Changing a nanobody against UPF0102 protein SA87_09170

Target, from the Terrabacteria group: MGEALALEHLVARGFRPIDRNVRTRYGEIDLIGEMDGCLVFVEVRTRRGTAFGTGRESVTGRKQARLRRLAAAYLARSGRGEVPVRFDVVEVTFAGGAAAIVHLAGAF

Starting nanobody: QVQLQESGGGLVQAGGSLRLSCVASGRLADLDVLVWFRQAPGKERKFVAAIIRSATNYAESVKGRFTISRDNAKNTVHLQMNSLKPEDTAVYYCHSWKFSTKGQYWGKGTQVTVSS

The predicted pose of the binder on its target:
């Protein structure tokens, strides 16, 4: 649900989807694609209410390390070698009948 | 559950046009993401074009020459390819996602060959 809205937002802005919900022994990556000359690994976060993320809502260091391991495993499996990589967060906030989308490029 | 079948490939001279079609066995309106990829021999599969809801995006190498569209009534996604170049030679794959079921579906591909 939130992933579809996140992806629509990203695609409209130049994101070229490659893969989704990639599972590895280290966990799962929500979306993978190309954007801004990088291979981008996207975490999608869904929220309700008016509050938007703060520093406390940023991806933790432990989670960042896990996502980097997931990305390395994906690169090895795909044979992509030395391409620039980037980790993005997309926050989808539902309030009333509307959704607000914030894209945090290079969030970690 | 959803099967995708591409058609419309073939041999065409440089500068020519082809229209690829991808027919879904289920309701196309229920699929969230529709993507065309292509794969040249010995190379990795590359993004060509995507449509999701009202958003579209194209690989830079095809922008202005290719147009992705959908016809939900006919359960068909199209890729109109104009001003074809030999570098467009590849097997073209239709791919789709359904977020509600985590479904991902691939077609078997259709060959496009552009001669000089």
């Amino acid at each position: 649900m939130g992933e579809a809205l996140a992806l629509e937002h990203l695609v409209a802005r130049g994101f070229r989807p490659i893969d989704r919900n990639v599972r590895t022994r280290y966990g799962e990556i929500d979306l993978i694609g190309e954007m801004d000359g990088c291979l981008v690994f996207v975490e999608v976060r869904t929220r309700r209410g008016t509050a938007f993320g703060t520093g406390r809502e940023s991806v933790t260091g432990r989670k960042q390390a896990r996502l980097r391991r997931l990305a390395a495993a994906y690169l090895a499996r795909s044979g992509r070698g030395e391409v620039p990589v980037r980790f993005d967060v997309v926050e989808v906030t539902f309030a009333g009948g509307a959704a607000a989308i914030v894209h945090l490029a290079g969030a970690f | 559950q959803v099967q995708l079948q591409e058609s419309g490939g073939g041999l065409v001279q440089a500068g020519g046009s082809l229209r690829l079609s991808c027919v879904a066995s289920g309701r196309l309106a229920d699929l969230d993401v529709l993507v065309w990829f292509r794969q040249a021999p010995g190379k990795e599969r590359k993004f060509v074009a995507a449509i999701i809801r009202s958003a579209t995006n194209y690989a830079e190498s095809v922008k202005g020459r290719f147009t992705i569209s959908r016809d939900n009534a006919k359960n068909t996604v199209h890729l109109q390819m104009n001003s074809l170049k030999p570098e467009d030679t590849a097997v073209y794959y239709c791919h789709s996602w359904k977020f509600s079921t985590k479904g991902q579906y691939w077609g078997k591909g259709t060959q496009v060959t552009v001669s000089s």

The site spans a helical stretch of the target (Glu3, Ala4, Leu5, Leu7, Glu8, Val11, Ala12), strand residues Arg16 to Arg20, Leu31 and Ile32, and nearby loops. The nanobody initially sets its CDR2 loop against the helix, while CDR3 reaches from the helix to the strands. Numbering is sequential along each chain rather than by an antibody scheme.

All structures and effects on binding here come from computation, not experiment. Each step changes the nanobody and is compared with the parent, the best design so far.

1. Q: What do I52V and A59T, both in CDR2, do? A: Predicted affinity increases, and both changes are kept. Ile52 lies against target Ala4, Leu7, Glu8 and Val11, whereas the shorter valine holds only Leu7 and Glu8. Position 59 just grazes target Arg16 before and after. These contacts do not explain the gain.

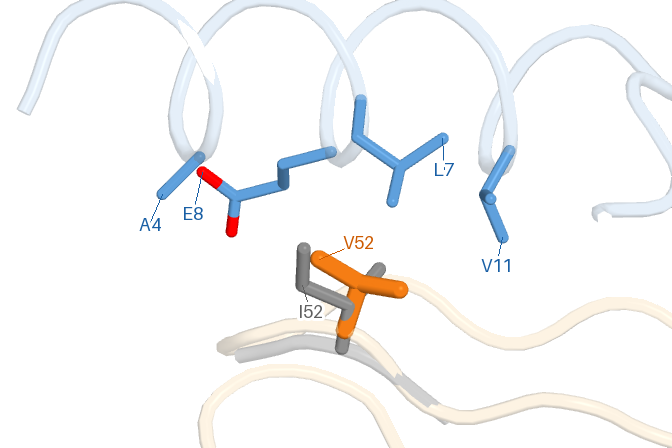
I52V beside target Ala4, Leu7, Glu8 and Val11, with the old side chain gray, the new one orange and target residues blue. These views use one predicted model apiece and draw its polar contacts as dashes; only those that persist from model to model count as bonds in the text.

2. Q: What follows from L31T and V33L in CDR1, with V52I in CDR2? A: Predicted affinity increases again, making this the parent. Thr31 finds target Ala4, Leu33 adds target Pro17 to its Leu7 contact, and Ile52 regains Ala4 and Val11. In CDR3, Trp97 picks up target Ile18 and the Lys98 backbone hydrogen-bonds to target Arg20, though Phe99 leaves target Leu31. Fuller nonpolar coverage plausibly helps, but no single change can be credited.

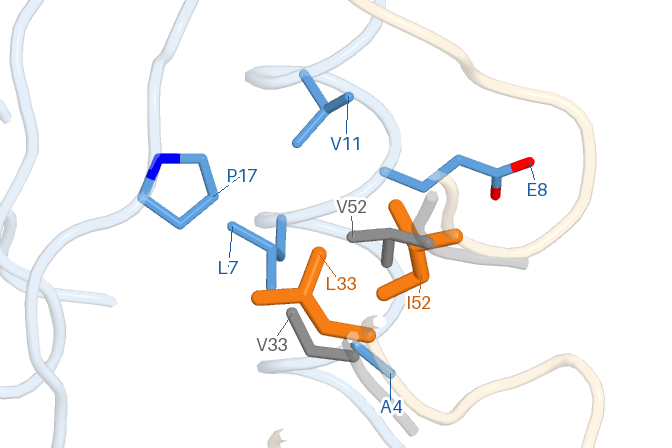
V52I and V33L with target Ala4, Leu7, Val11 and Pro17.

3. Q: How do R53I, S54Y and T59R in CDR2 fare? A: Predicted affinity decreases sharply, with no reliable model of the complex. In the parent, Arg53 rests on target Leu5 and forms a salt bridge with Glu8, which Ser54 also hydrogen-bonds. Isoleucine cannot pair with that acid, a likely cost. Position 59 has little contact to lose.

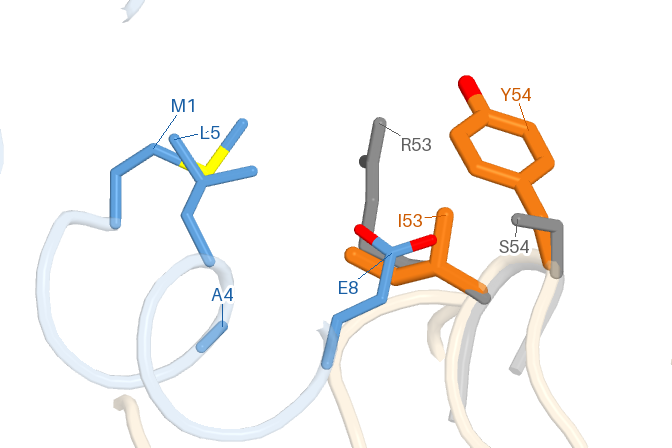
R53I and S54Y near target Leu5 and Glu8, with the variant laid onto the parent's pose.

4. Q: What about T31R and L33A in CDR1, with I52L in CDR2? A: There is a large decrease in predicted affinity. Arg31 only brushes target Ala4, Ala33 gives up Pro17 and most of Leu7, and Leu52 misses Ala4 and Val11. Binder Ser54 also loses its hydrogen bonds to target Glu8, and Arg53 leaves Leu5. The grip on the helix appears to loosen broadly.

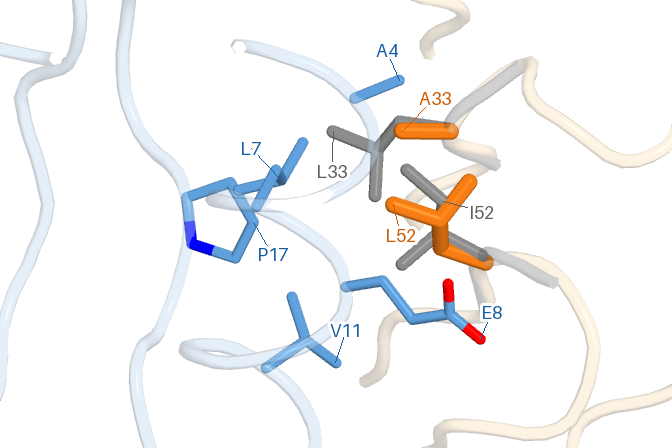
I52L and L33A among target Ala4, Leu7, Val11 and Pro17.

5. Q: What happens with R53N in CDR2 and K102R in CDR3? A: Predicted affinity decreases steeply. The short, neutral Asn53 has no lasting target contact, Ser54 lets go of target Glu8, and Ala55 leaves target Val11. Arg102 forms a salt bridge with target Asp19, where the lysine merely skims Arg20 and Asn21, but this apparently cannot offset the losses at the helix.

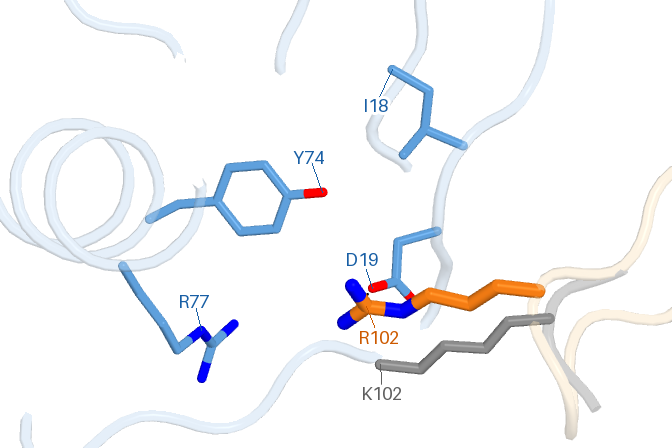
K102R near target Ile18, Asp19, Tyr74 and Arg77, with the parent laid onto the new pose.

6. Q: What is the effect of A50Q and I52A in CDR2? A: Predicted affinity decreases. Gln50 trades target Pro17 for Val11 and a hydrogen bond to the Phe15 backbone, while Ala52 retains only Val11. Binder Phe47 also leaves Pro17, and Asn57 and Phe99 rearrange their contacts. The new polar bonds probably do not repay the lost nonpolar packing.

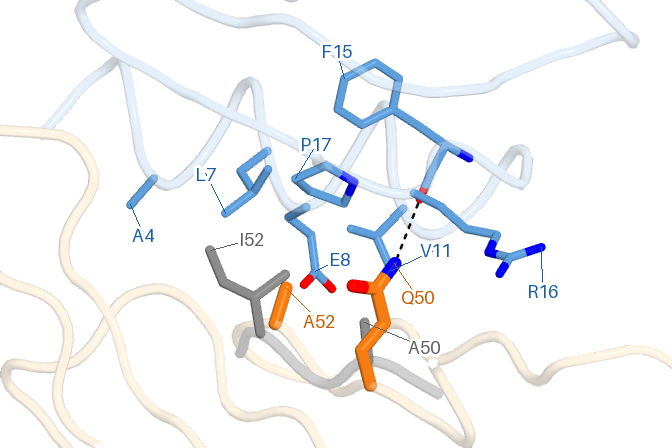
I52A and A50Q with target Leu7, Val11, Phe15 and Pro17.

7. Q: How does the CDR2 pair I52T and R53Y perform? A: Predicted affinity decreases greatly, and the nanobody cannot be placed with confidence. Threonine keeps isoleucine's branching but would bring a hydroxyl to nonpolar target Leu7 and Val11. Tyrosine lacks the charge that pairs with target Glu8. Either could be responsible.

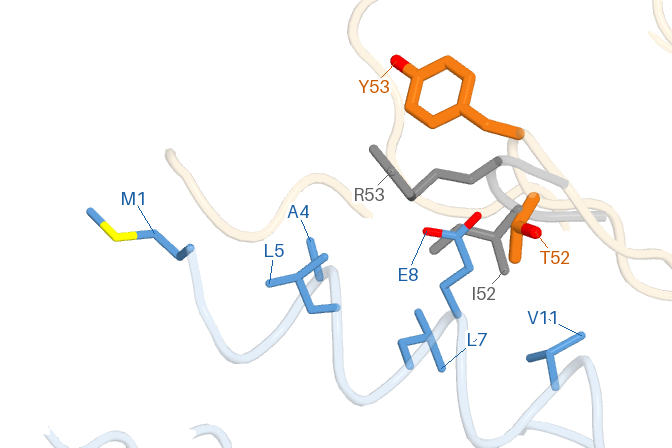
I52T and R53Y beside target Leu5, Leu7, Glu8 and Val11.

8. Q: What do L34M, Y58R and F99V, one in each CDR, bring? A: Predicted affinity increases, and all three carry forward. Positions 34 and 58 make no regular target contact in either form. Val99 keeps target Glu3 and Ala4 but releases Leu7 and Arg20. Binder Thr31 gains target Met1, Lys102 gains Asn21, and an Asn57 hydrogen bond moves from the Gly14 backbone to that of Val11. Meanwhile binder Leu33 leaves Leu7, and Gln104 loses its bond to the Arg20 backbone. This mixed exchange offers no clear cause, but suggests the ring at 99 is dispensable.

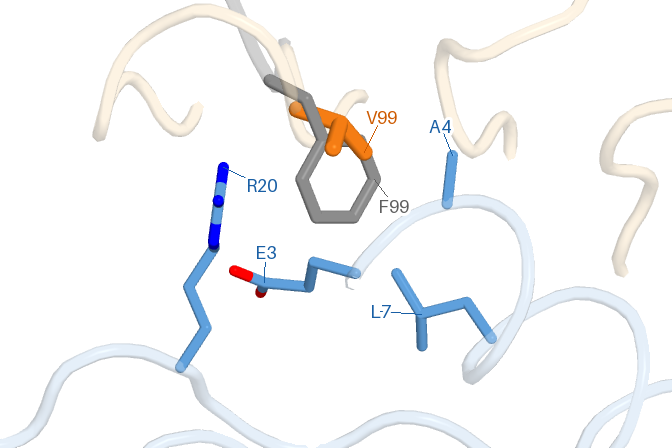
F99V with target Glu3, Ala4, Leu7 and Arg20.

9. Q: What comes of S54G and T56E in CDR2, with V99A in CDR3? A: Predicted affinity decreases heavily, leaving no trustworthy pose. Glycine removes a hydroxyl that bonds to target Glu8 and may make the loop floppier. Glu56 adds negative charge near target Val11, on the same helix as that acid. Alanine offers target Glu3 and Ala4 less surface. The effects cannot be separated.

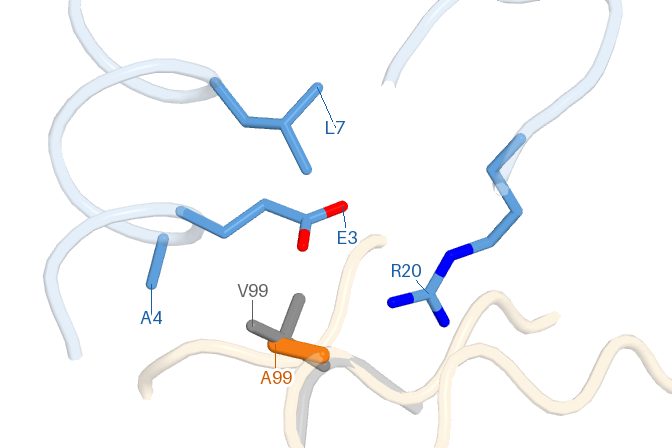
V99A near target Glu3 and Ala4, with the variant laid onto the parent's pose.

10. Q: And V35L in CDR1, with R53V and S54V in CDR2? A: The decrease in predicted affinity is large, and the binding position is uncertain. Two valines replace the charge and hydroxyl that engage target Glu8, possibly leaving it without side-chain partners. Val35 already meets target Pro17, so leucine may crowd that spot.

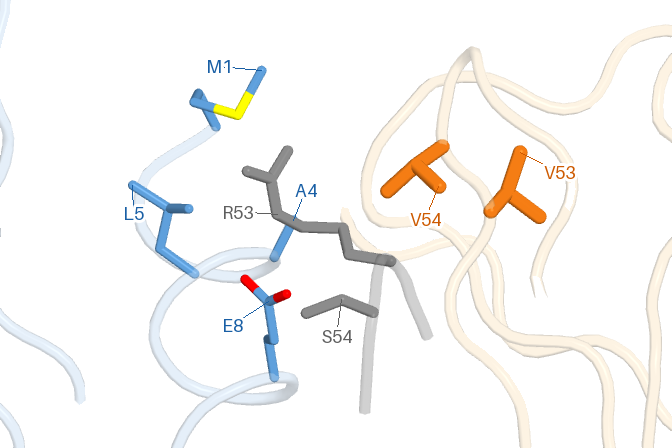
R53V and S54V near target Leu5 and Glu8, with the variant laid onto the parent's pose.

11. Q: How do L33P in CDR1 and R53H and T56I in CDR2 compare with the parent? A: Predicted affinity decreases far below it, without a dependable pose. Histidine is shorter than arginine and mostly uncharged, so it is probably a poor partner for target Glu8. Proline replaces the leucine on target Pro17 and could distort CDR1. Thr56 has only a glancing contact with target Val11.

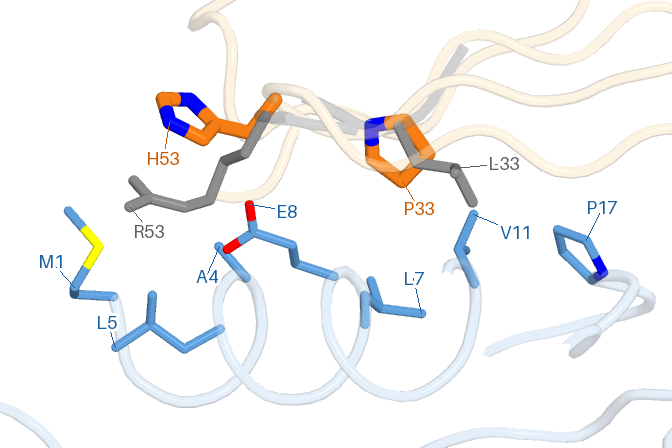
R53H and L33P around target Leu5, Glu8 and Pro17, with the variant laid onto the parent's pose.

12. Q: What results from T56I in CDR2, with W97L and K102D in CDR3? A: Predicted affinity decreases drastically, and no convincing complex emerges. Trp97 spans target Leu7, Pro17, Asp19, Arg20 and Leu31, an area leucine is unlikely to cover. Asp102 reverses the charge of a residue resting on target Asn21, near acidic Asp19. Ile56 may also contribute.

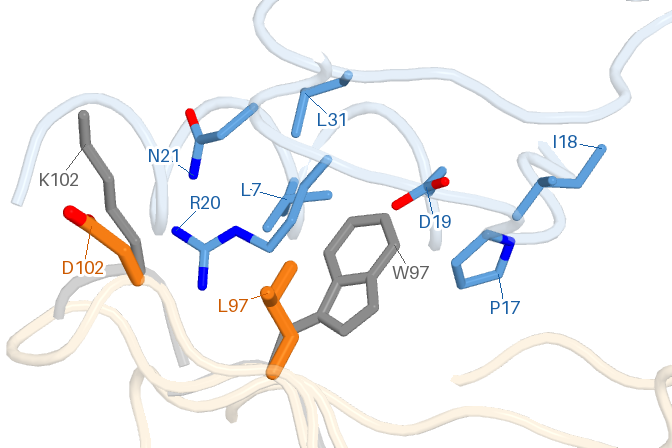
W97L and K102D near target Leu7, Pro17, Asp19 and Asn21, with the variant laid onto the parent's pose.

13. Q: What do A50Y in CDR2 and G103K in CDR3 do? A: They bring a large decrease in predicted affinity and an unresolved pose. Ala50 lightly touches target Val11 and Pro17, as Gly103 does target Arg20. These small residues may allow a close approach that bulkier ones block, and lysine could also repel Arg20.

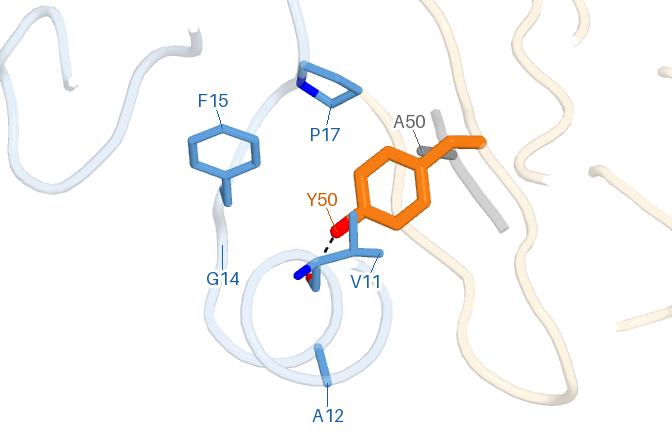
A50Y with target Val11, Phe15 and Pro17.

14. Q: What about I52Y and T56I in CDR2, with Q104S in CDR3? A: Predicted affinity decreases by a wide margin. Tyr52 keeps target Ala4, Leu7 and Glu8 but misses Val11, and Ile56 only skims Val11 and Ala12. Ser104 loses glutamine's hydrogen bond to target Asp19 and its packing on Arg20. Binder Thr31 and Arg53 also lose packing, on target Met1 and Ala4 and on Leu5 respectively, suggesting that the ring displaces its neighbors.

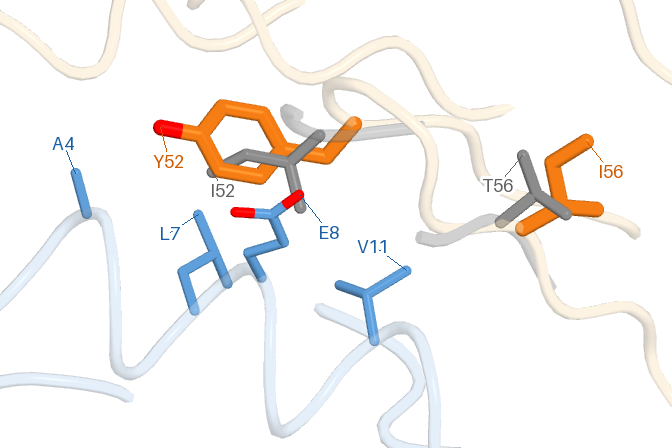
I52Y and T56I beside target Ala4, Leu7, Glu8 and Val11.

15. Q: What follows from S54H in CDR2 and V99S in CDR3? A: Predicted affinity increases, and this design becomes the parent. His54 keeps the backbone hydrogen bond to target Glu8, though serine's side-chain bond is gone. Ser99 withdraws from target Glu3 and Ala4, while binder Lys102 swaps packing on Asn21 for a salt bridge with Glu3. That charge pair may explain the gain. It also suggests that step 9 is not simply about losing the hydroxyl at 54 or bulk at 99.

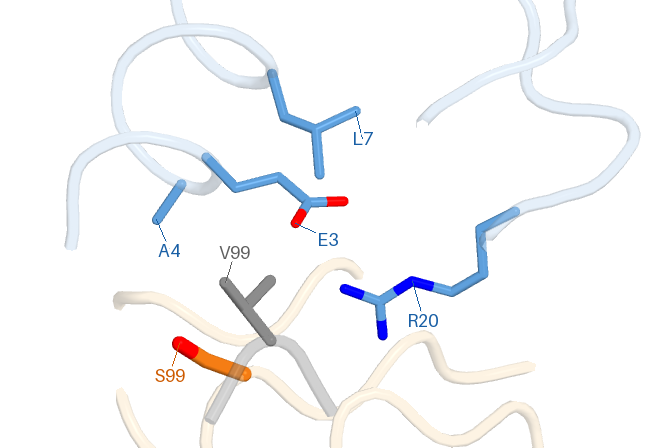
V99S with target Glu3, Ala4, Leu7 and Arg20.

16. Q: How do A50L, A55L and T56M in CDR2 fare? A: Predicted affinity decreases sharply, with no credible placement. Ala55 nestles against target Glu8, Val11 and Ala12, while Ala50 and Thr56 graze Val11. Three larger side chains, although nonpolar, may hold the loop away from the helix.

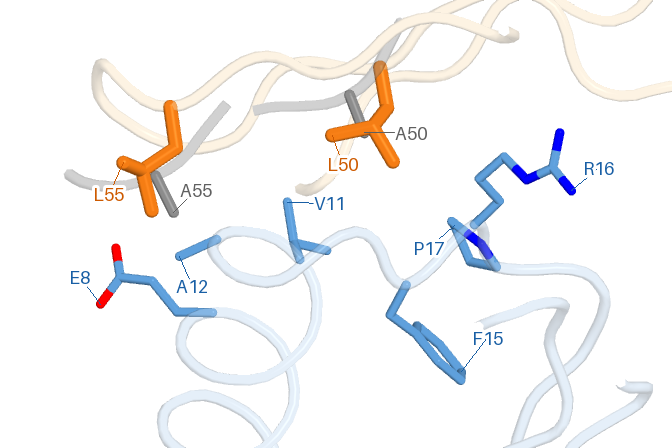
A55L and A50L among target Glu8, Val11, Ala12 and Pro17.

17. Q: What happens with I52N in CDR2 and W97I in CDR3? A: Predicted affinity decreases greatly, and the pose is unreliable. Asparagine would put a polar amide against target Leu7 and Val11, and isoleucine lacks tryptophan's reach from Leu7 to the strands. Both broad contacts probably suffer.

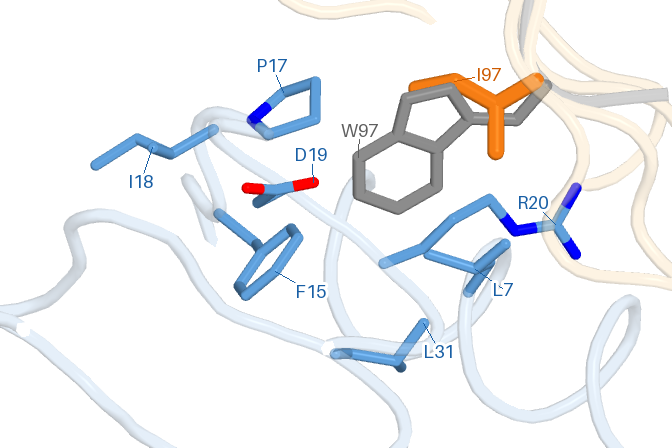
W97I near target Leu7, Pro17, Arg20 and Leu31, with the variant laid onto the parent's pose.

The best design comes from step 15. Its modelled interface is confident, and its predicted affinity is far above that of the start. It carries L31T, V33L, L34M, S54H, Y58R, A59T and F99S.

Final nanobody: QVQLQESGGGLVQAGGSLRLSCVASGRLADTDLMVWFRQAPGKERKFVAAIIRHATNRTESVKGRFTISRDNAKNTVHLQMNSLKPEDTAVYYCHSWKSSTKGQYWGKGTQVTVSS

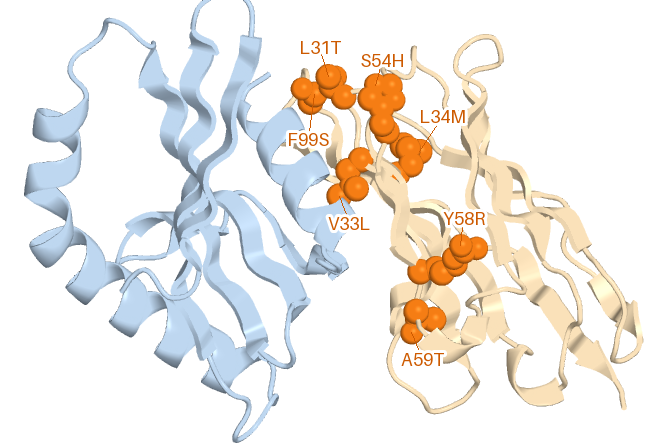
The whole final complex, with the target pale blue, the nanobody pale orange and side chains that differ from the start as orange spheres.

What does this target want? Every step combines changes, so preferences at single positions are inferences. On the helix, the predictions favor a branched nonpolar residue at binder position 52 (isoleucine, or valine) and arginine at 53 to pair with target Glu8. Position 54, serine or histidine, bonds to the same acid through its backbone. Binder Thr31 covers target Met1 and Ala4, small Ala55 fits against Val11 and Ala12, and Asn57 hydrogen-bonds to the Val11 and Phe15 backbones.

Toward the strands, the predictions favor the broad ring of binder Trp97, with nonpolar Leu33, Val35 and Phe47 around target Pro17. The backbones of binder Lys98, Lys102 and Gly103 bond to target Arg20, the Lys102 charge pairs with Glu3, and Gln104 bonds to Asp19. Position 99 can be small and polar.

The predictions weigh against replacing binder Arg53 or Trp97, enlarging Ala50 or Ala55, and putting polar, tiny or aromatic residues, or even leucine, at 52. Every variant that replaces Thr56 also has lower predicted affinity, although that residue's light contact does not explain why.